# Tuning a minibinder against a Sphingobium helix-turn-helix protein

The binder covers an arginine-rich surface of the target, a helix-turn-helix protein from an unclassified Sphingobium. Here, helices and their connecting loops present a small hydrophobic patch among charged side chains. All structures and binding effects below are model predictions, and experiments might show something different.

Target sequence: MTRPISTDARHEHFAYCVQLFGGTTAFSRRLGIDERAIRRFINGERPIGDRLLEDTAKALRLLIAEATKAEEQIAAILQGSPTDPS

Starting minibinder, 93 residues: PPVDFSGITDAEMVAIARAFTRRYLPPAEAELEAAGDDPRAAFAVVAGNLGLDYEPERPFPESSIRFLKYSLDDETWRRFERVARRELRRLRA

Predicted complex (target, then binder):
């Protein structure tokens, strides 16, 4: 019997997103949902609905902004080291 | 627009649970009344009657509201959010 392809894709991508945040504990802190609930979603015990994906995308946009600022600060620090080659 | 649950009080949580149960889960009204003014117990009655396993979540109530948001089907979440919007508007006016 054929499994729904969109269900597999949603679960795989959701699990990948959780890893981008650094795992279930980090993701839990970002979304404000319990780690146990996250594990149930990852394990396929609950379907990955649009509302979870939408909020995951919102959290990803914030993470991207944070990472950008962190990289800009590193770049600024390195620009203050004119004798630090390679 | 999505309902803003920031700063929701225990009384507001209980009011939402009661309004939702009265409208959509009338057989559970007696069980909810037994929960009194305890928002964790009230949330547990609602979640259980919607077929969801419930354990106390931290931080409460935000984690528990997100549990419902991500666990309910679209129609049931829309009904919950509509009740919540009405109750919060009433209680904060």
């Amino acid at each position: 019997m054929t499994r729904p392809i969109s269900t597999d894709a949603r679960h795989e991508h959701f699990a990948y997103c959780v890893q981008l945040f650094g795992g279930t504990t980090a993701f839990s802190r970002r979304l404000g949902i319990d780690e146990r609930a996250i594990r149930r979603f990852i394990n396929g015990e609950r379907p990955i609905g649009d509302r979870l994906l939408e909020d995951t995308a919102k959290a990803l946009r914030l993470l991207i902004a944070e990472a950008t600022k962190a990289e800009e600060q590193i770049a600024a620090i390195l620009q203050g080291s004119p004798t630090d080659p390679s | 627009p999505p309902v803003d649950f920031s700063g929701i009080t225990d009384a507001e949580m209980v009011a939402i649970a009661r309004a939702f149960t009265r409208r959509y889960l009338p057989p559970a009204e007696a069980e909810l009344e037994a929960a009194g003014d305890d928002p964790r117990a009230a949330f547990a009655v609602v979640a259980g009657n919607l077929g969801l396993d419930y354990e106390p979540e931290r931080p409460f109530p935000e984690s528990s509201i997100r549990f419902l948001k991500y666990s309910l089907d679209d129609e049931t979440w829309r009904r919950f959010e509509r009740v919540a919007r009405r109750e919060l508007r009433r209680l904060r006016a």

In the starting design, Y70 on binder helix 4 lies against target L31, I33, F41, R51 and L52 and hydrogen-bonds to target D55. Binder K69, L72, D74 and W77 gather around target R51. In the loop before helix 4, binder D53 and E55 form salt bridges with target R40 and R36, respectively.

Each variant is made from the best design so far and compared with it.

## 1. L32V+R40I+A41R

With L32V+R40I+A41R, computed binding goes up. These positions in binder helices 2 and 3 make no lasting target contact before or after. Elsewhere, binder F67 gains packing against target A37, binder R58 approaches the like-charged target R29, and binder R66 loses its salt bridge to target D55. The benefit may be indirect and cannot be assigned to one mutation. All three are carried forward.

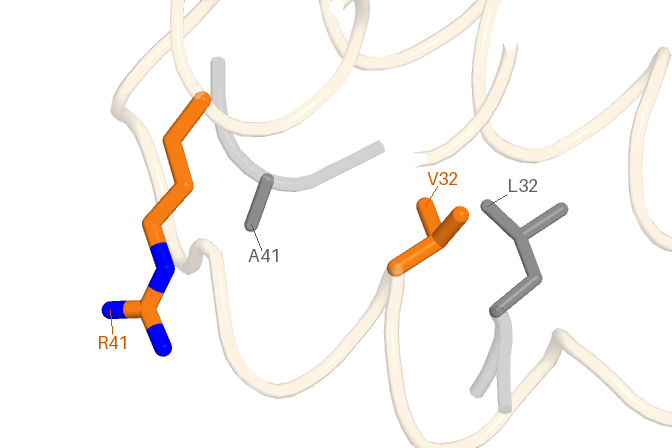
L32V and A41R, with no target residue near enough to draw; close-ups show old side chains in gray, new ones in orange and target residues in blue. In every panel, a dashed line is a polar contact in that particular model; only those that persist from model to model count as bonds in the text.

## 2. L52E+Y70L+W77E

L52E+Y70L+W77E sends computed binding sharply down, leaving no reliable binding arrangement. Beforehand, binder Y70 covers the hydrophobic patch, W77 on helix 5 rests against target R51, and binder loop residue L52 grazes target R46. Losing both aromatic rings plausibly removes important packing, and leucine cannot replace tyrosine's hydrogen bond.

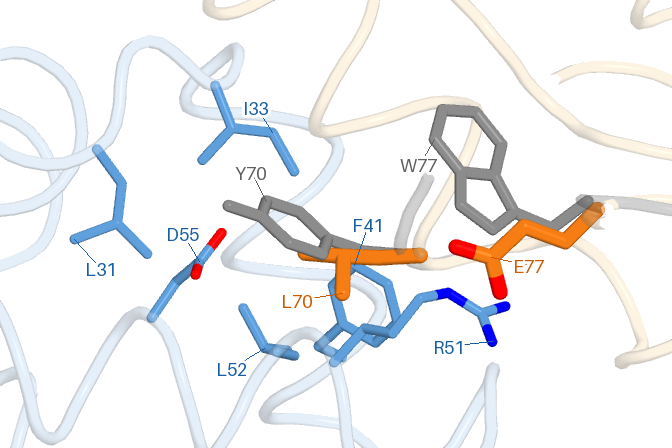
Y70L and W77E laid onto the earlier pose, with target I33, F41, R51, L52 and D55.

## 3. R58M+R66Y

Computed binding goes far down with R58M+R66Y, and the binder cannot be placed with confidence. Originally, R66 on helix 4 hydrogen-bonds to the backbone of target L31 and lies against target G32 and I33, while loop residue R58 bonds through its backbone to target D34. Either replacement could disturb this edge of the interface.

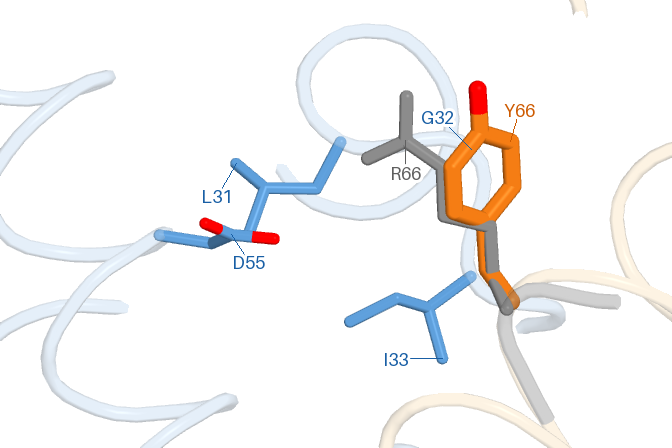
R66Y beside target L31, G32, I33 and D55.

## 4. E57D+F67Y+D74G

For E57D+F67Y+D74G, computed binding goes down steeply. Binder loop residue 57 loses steady contact, including salt bridges to target R36 and R39. On helix 4, Y67 keeps the packing against target A37 but not R46, and glycine on helix 5 removes the salt bridge from D74 to target R51. Losing partners for several arginines is a likely cause.

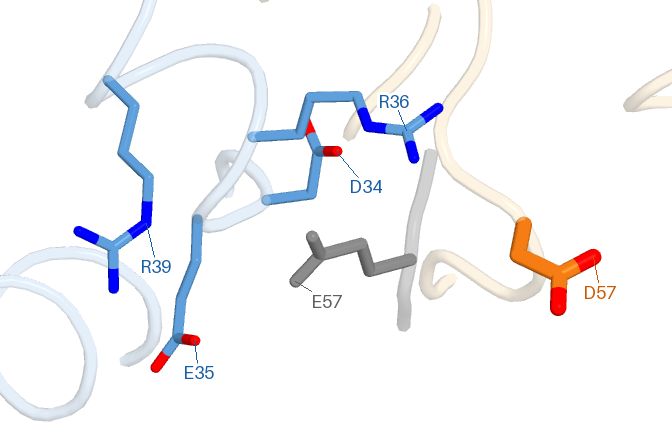
E57D with target D34, E35, R36 and R39.

## 5. D73W

D73W alone takes computed binding far down, and the complex becomes uncertain. Binder D73, in the loop between helices 4 and 5, only brushes target R51, so its contacts do not explain the drop. Aspartate often stabilizes the start of a helix, a possible role that tryptophan could not fill.

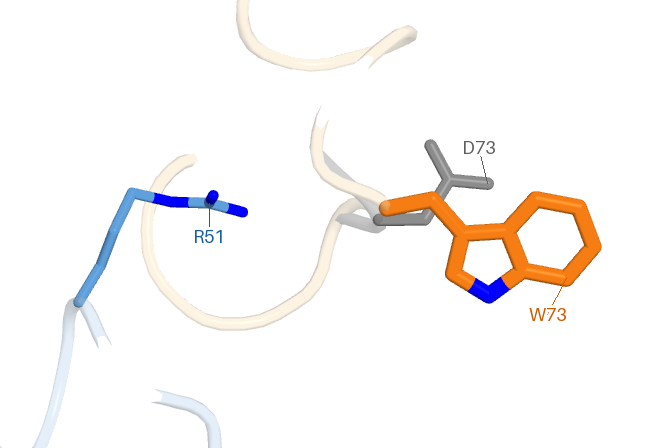
D73W next to target R51.

## 6. A11E

Computed binding goes down with A11E. Neither residue at this helix 1 position holds a target contact. Elsewhere, target D34 loses contacts with binder P56 and E57 and gains hydrogen bonds from binder Y54 and S63. This exchange does not clearly account for the decline.

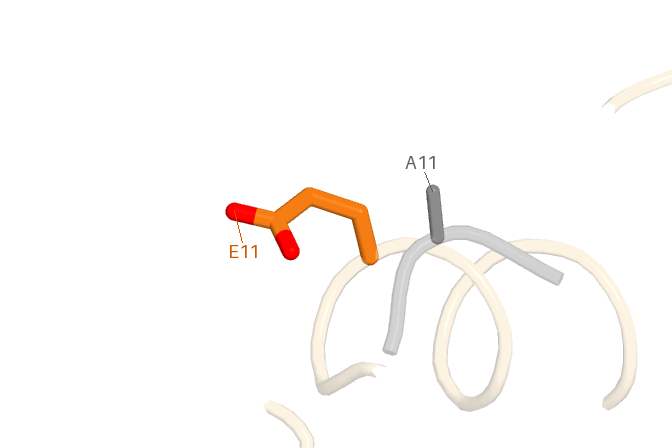
A11E, with no target residue close enough to show.

## 7. E55D+E57D+K69Y

The variant E55D+E57D+K69Y brings computed binding down a long way. Both shortened loop acids still form salt bridges with target arginines, but binder D53 loses its backbone hydrogen bond to target R40, and binder F60 leaves target R29. On helix 4, Y69 retains lysine's contacts with target R51 but has no charge to pair with target D55. Both the loop changes and the missing salt bridge may contribute.

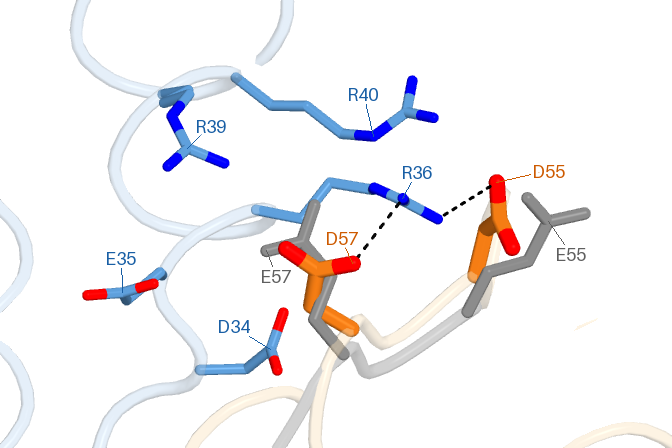
E57D and E55D among target D34, E35, R36, R39 and R40.

## 8. R58N+R66Y

With R58N+R66Y, computed binding goes down. Binder Y66 still lies against target G32 and I33 but loses the hydrogen bond to target L31. Binder residue 58 trades its backbone bond to target D34 for a hydrogen bond to target E35, and binder E57 stops packing against target R36.

Only position 58 differs from variant 3, so alongside Y66, asparagine is less damaging than methionine, perhaps because of that new bond.

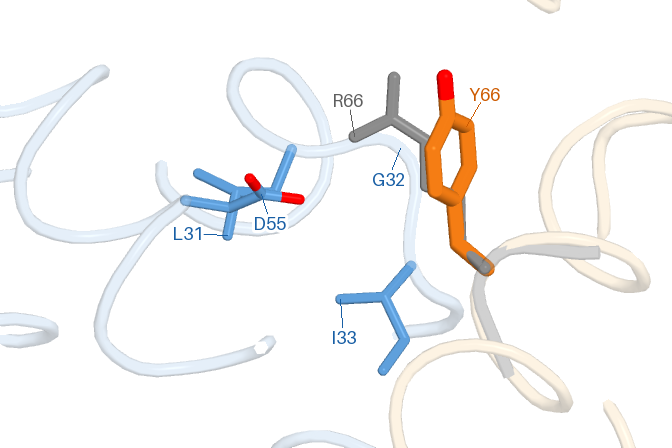
R66Y near target L31, G32, I33 and D55.

## 9. P59E+K69L

P59E+K69L drives computed binding far down, with no dependable placement of the binder. Leucine cannot reproduce the salt bridge from binder K69 to target D55. Binder P59 hardly reaches target D34, but glutamate there could loosen the loop or repel that acid. The two effects cannot be separated.

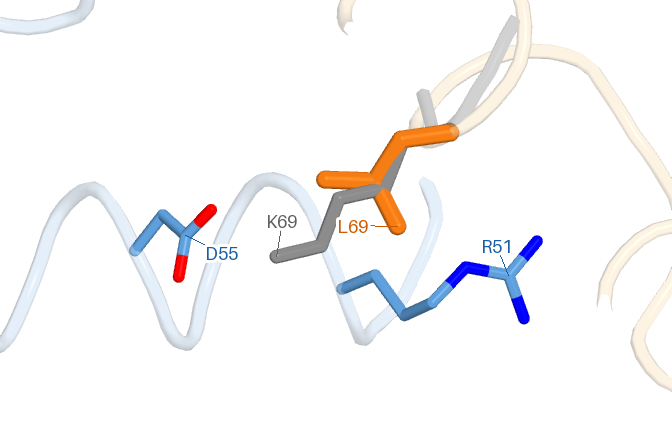
K69L with target R51 and D55.

## 10. E55D

On its own, E55D moves computed binding down. This binder loop residue keeps its backbone hydrogen bond to target R36, but its salt bridge switches from target R40 to R36. Binder F60 loses packing against target R29, although binder R66 regains its salt bridge to target D55. Since the charge is unchanged, glutamate's extra reach probably suits the loop better.

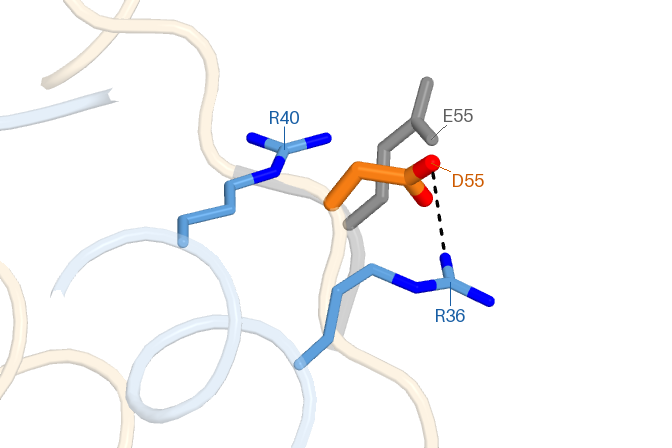
E55D beside target R36 and R40.

## 11. E62I

Computed binding stays about level with E62I. Both side chains on helix 4 only skim target G32, which may explain the tolerance. Binder S63 gains a hydrogen bond to that glycine's backbone without a clear benefit, and the mutation is not kept.

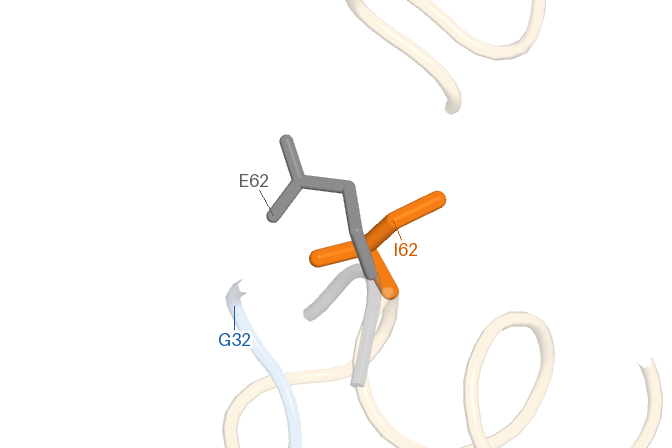
E62I next to target G32.

## 12. Y70I+S71K

After Y70I+S71K, computed binding goes down sharply and no trustworthy pose emerges. Isoleucine lacks the ring that covers the hydrophobic patch and the hydroxyl that can bond to target D55. Its helix 4 neighbor S71 sits at the fringe of target F41 and R46, where lysine could add crowding or charge repulsion.

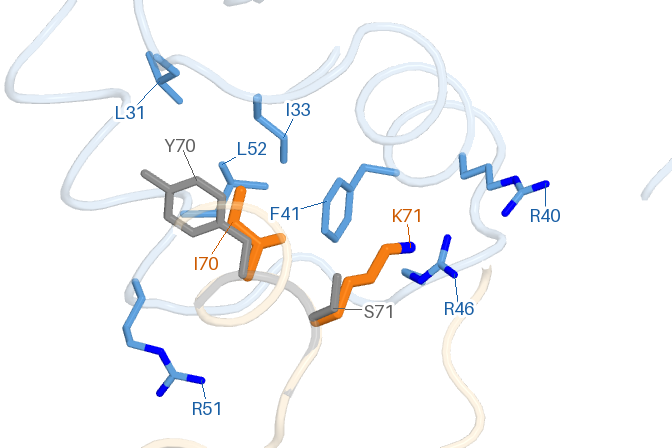
Y70I and S71K laid onto the earlier pose, with target residues including I33, F41, R46 and R51.

## 13. P59I+F67M+K69E

Computed binding goes far down for P59I+F67M+K69E, and the binder docks differently. Its residue 67 moves from target A37 and R46 to target L31, G32, I33 and D55, while residue 59 loses its faint contact with target D34. Binder E69 only grazes target R46, giving up lysine's hold on target R51 and D55. Reversing the charge opposite that aspartate may help unseat the original pose.

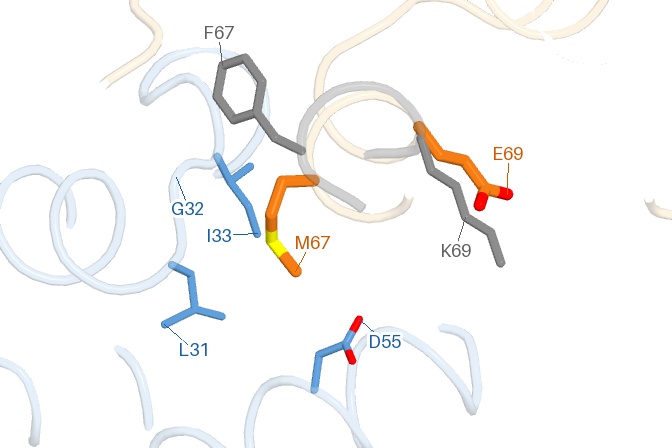
F67M and K69E with the old binder laid onto the new pose, beside target L31, G32, I33 and D55.

## 14. R58S+E62R+R66E

R58S+E62R+R66E pushes computed binding steeply down, leaving the new contacts unresolved. Glutamate cannot donate the hydrogen bond that binder R66 gives to the backbone of target L31, and it may repel target D55. The changes at binder R58, which bonds to target D34, and binder E62, at the edge of target G32, could add to the loss.

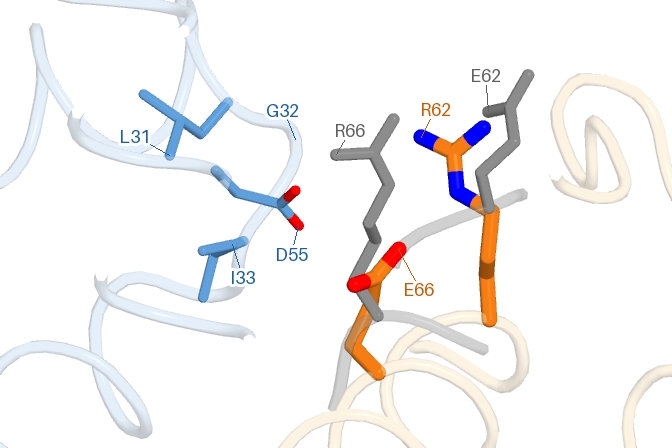
R66E and E62R with target L31, G32, I33 and D55.

## 15. D10N+E29A

Computed binding goes up with D10N+E29A. These positions in binder helices 1 and 2 have no stable target contact in either form. Elsewhere, binder R66 recovers its salt bridge to target D55, and binder R58 is no longer close to target R29. Better charge pairing could explain the gain, though how the mutations cause it is unclear. Both join the best design so far.

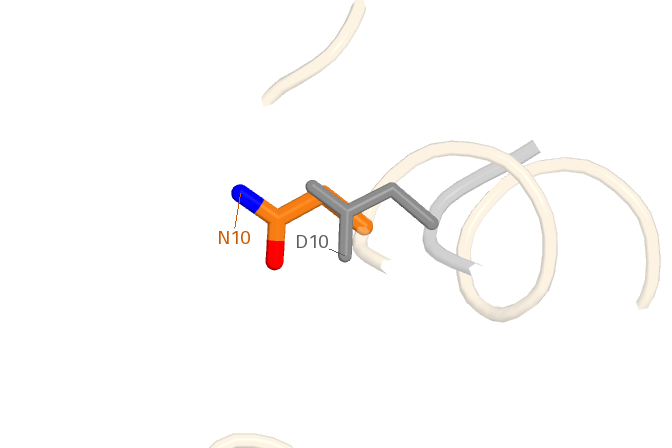
D10N, with no target residue within drawing range.

## 16. N49A

With N49A, computed binding goes up. Neither residue on binder helix 3 steadily touches the target, so contacts offer no explanation. Alanine favors helices more than asparagine does and may stabilize the fold. The mutation is carried forward.

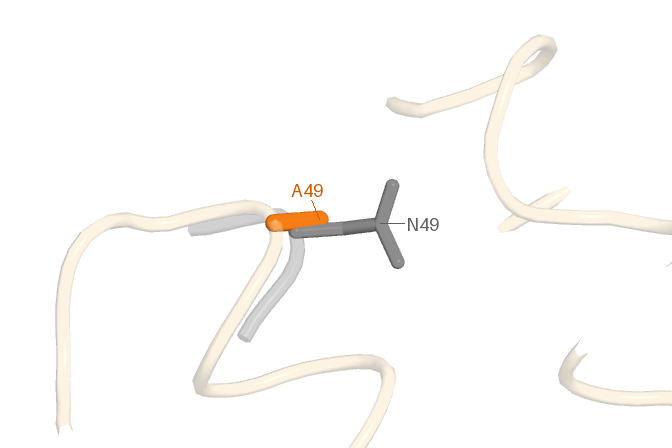
N49A, with no target residue near enough to appear.

## 17. D53Y+Y70V+L72D

D53Y+Y70V+L72D takes computed binding far down, and no convincing complex is predicted. Tyrosine removes the charge that binder loop residue D53 pairs with target R40, and valine offers much less surface than Y70 to the hydrophobic patch. Binder L72, also in a loop, bonds to target R51 through its backbone, so that mutation's effect is harder to infer.

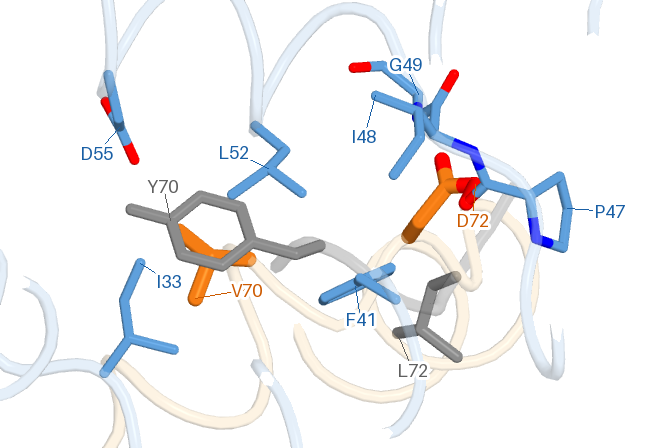
Y70V and L72D with target residues including I33, F41, L52 and D55.

## 18. L52Q

Computed binding goes down with L52Q. In this binder loop, leucine makes only glancing contact with target R46, whereas glutamine hydrogen-bonds to it. The added bond does not explain the decline, but it may fail to repay the cost of shedding water or losing leucine's packing within the binder.

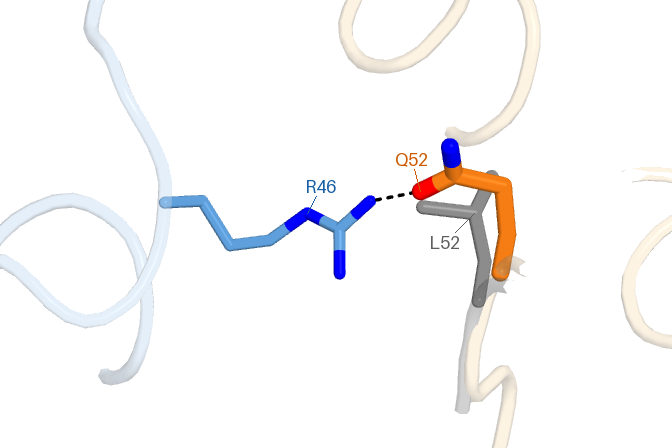
L52Q beside target R46.

## The resulting design

The best design overall carries D10N+E29A+L32V+R40I+A41R+N49A, from variants 1, 15 and 16. Its computed binding is far above that of the start, and its interface is confidently predicted. None of the mutated residues makes steady contact with the target.

Final sequence: PPVDFSGITNAEMVAIARAFTRRYLPPAAAEVEAAGDDPIRAFAVVAGALGLDYEPERPFPESSIRFLKYSLDDETWRRFERVARRELRRLRA

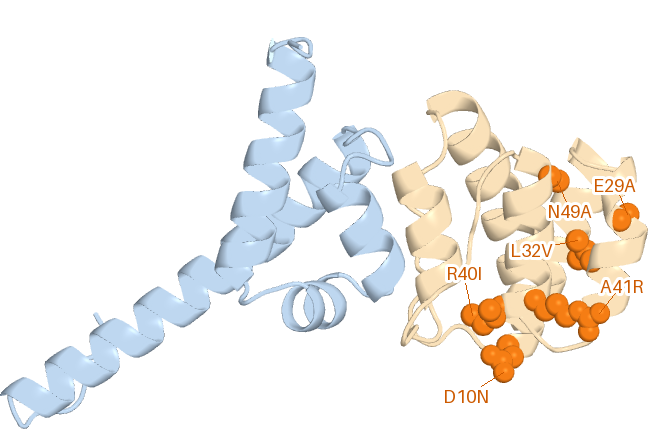
The final complex, with the target in pale blue, the binder in pale orange and side chains that differ from the start as orange spheres.

## What this target wants from a binder

The predictions favor tyrosine at binder position 70, covering target I33, F41 and L52 and hydrogen-bonding to target D55. Positive side chains at binder 66 and 69 pair with that same aspartate, and phenylalanine at 67 meets target A37 and R46. Target R51 is held by the backbone of binder 69 and 72, an acid at 74 and an aromatic ring at 77.

In the binder loop, the favored design has acids at 53 and 57 facing target R40, R36 and R39, and glutamate rather than aspartate at 55. Most of these interface positions change only in combinations, so their individual importance is inferred.

The predictions argue against aliphatic replacements for binder Y70, removing the positive charge at 66 or 69, tryptophan at 73, glutamine at 52 and glutamate at 11. They favor keeping the contact residues intact and exploring the supporting helices 1 to 3, where every gain in computed binding arises.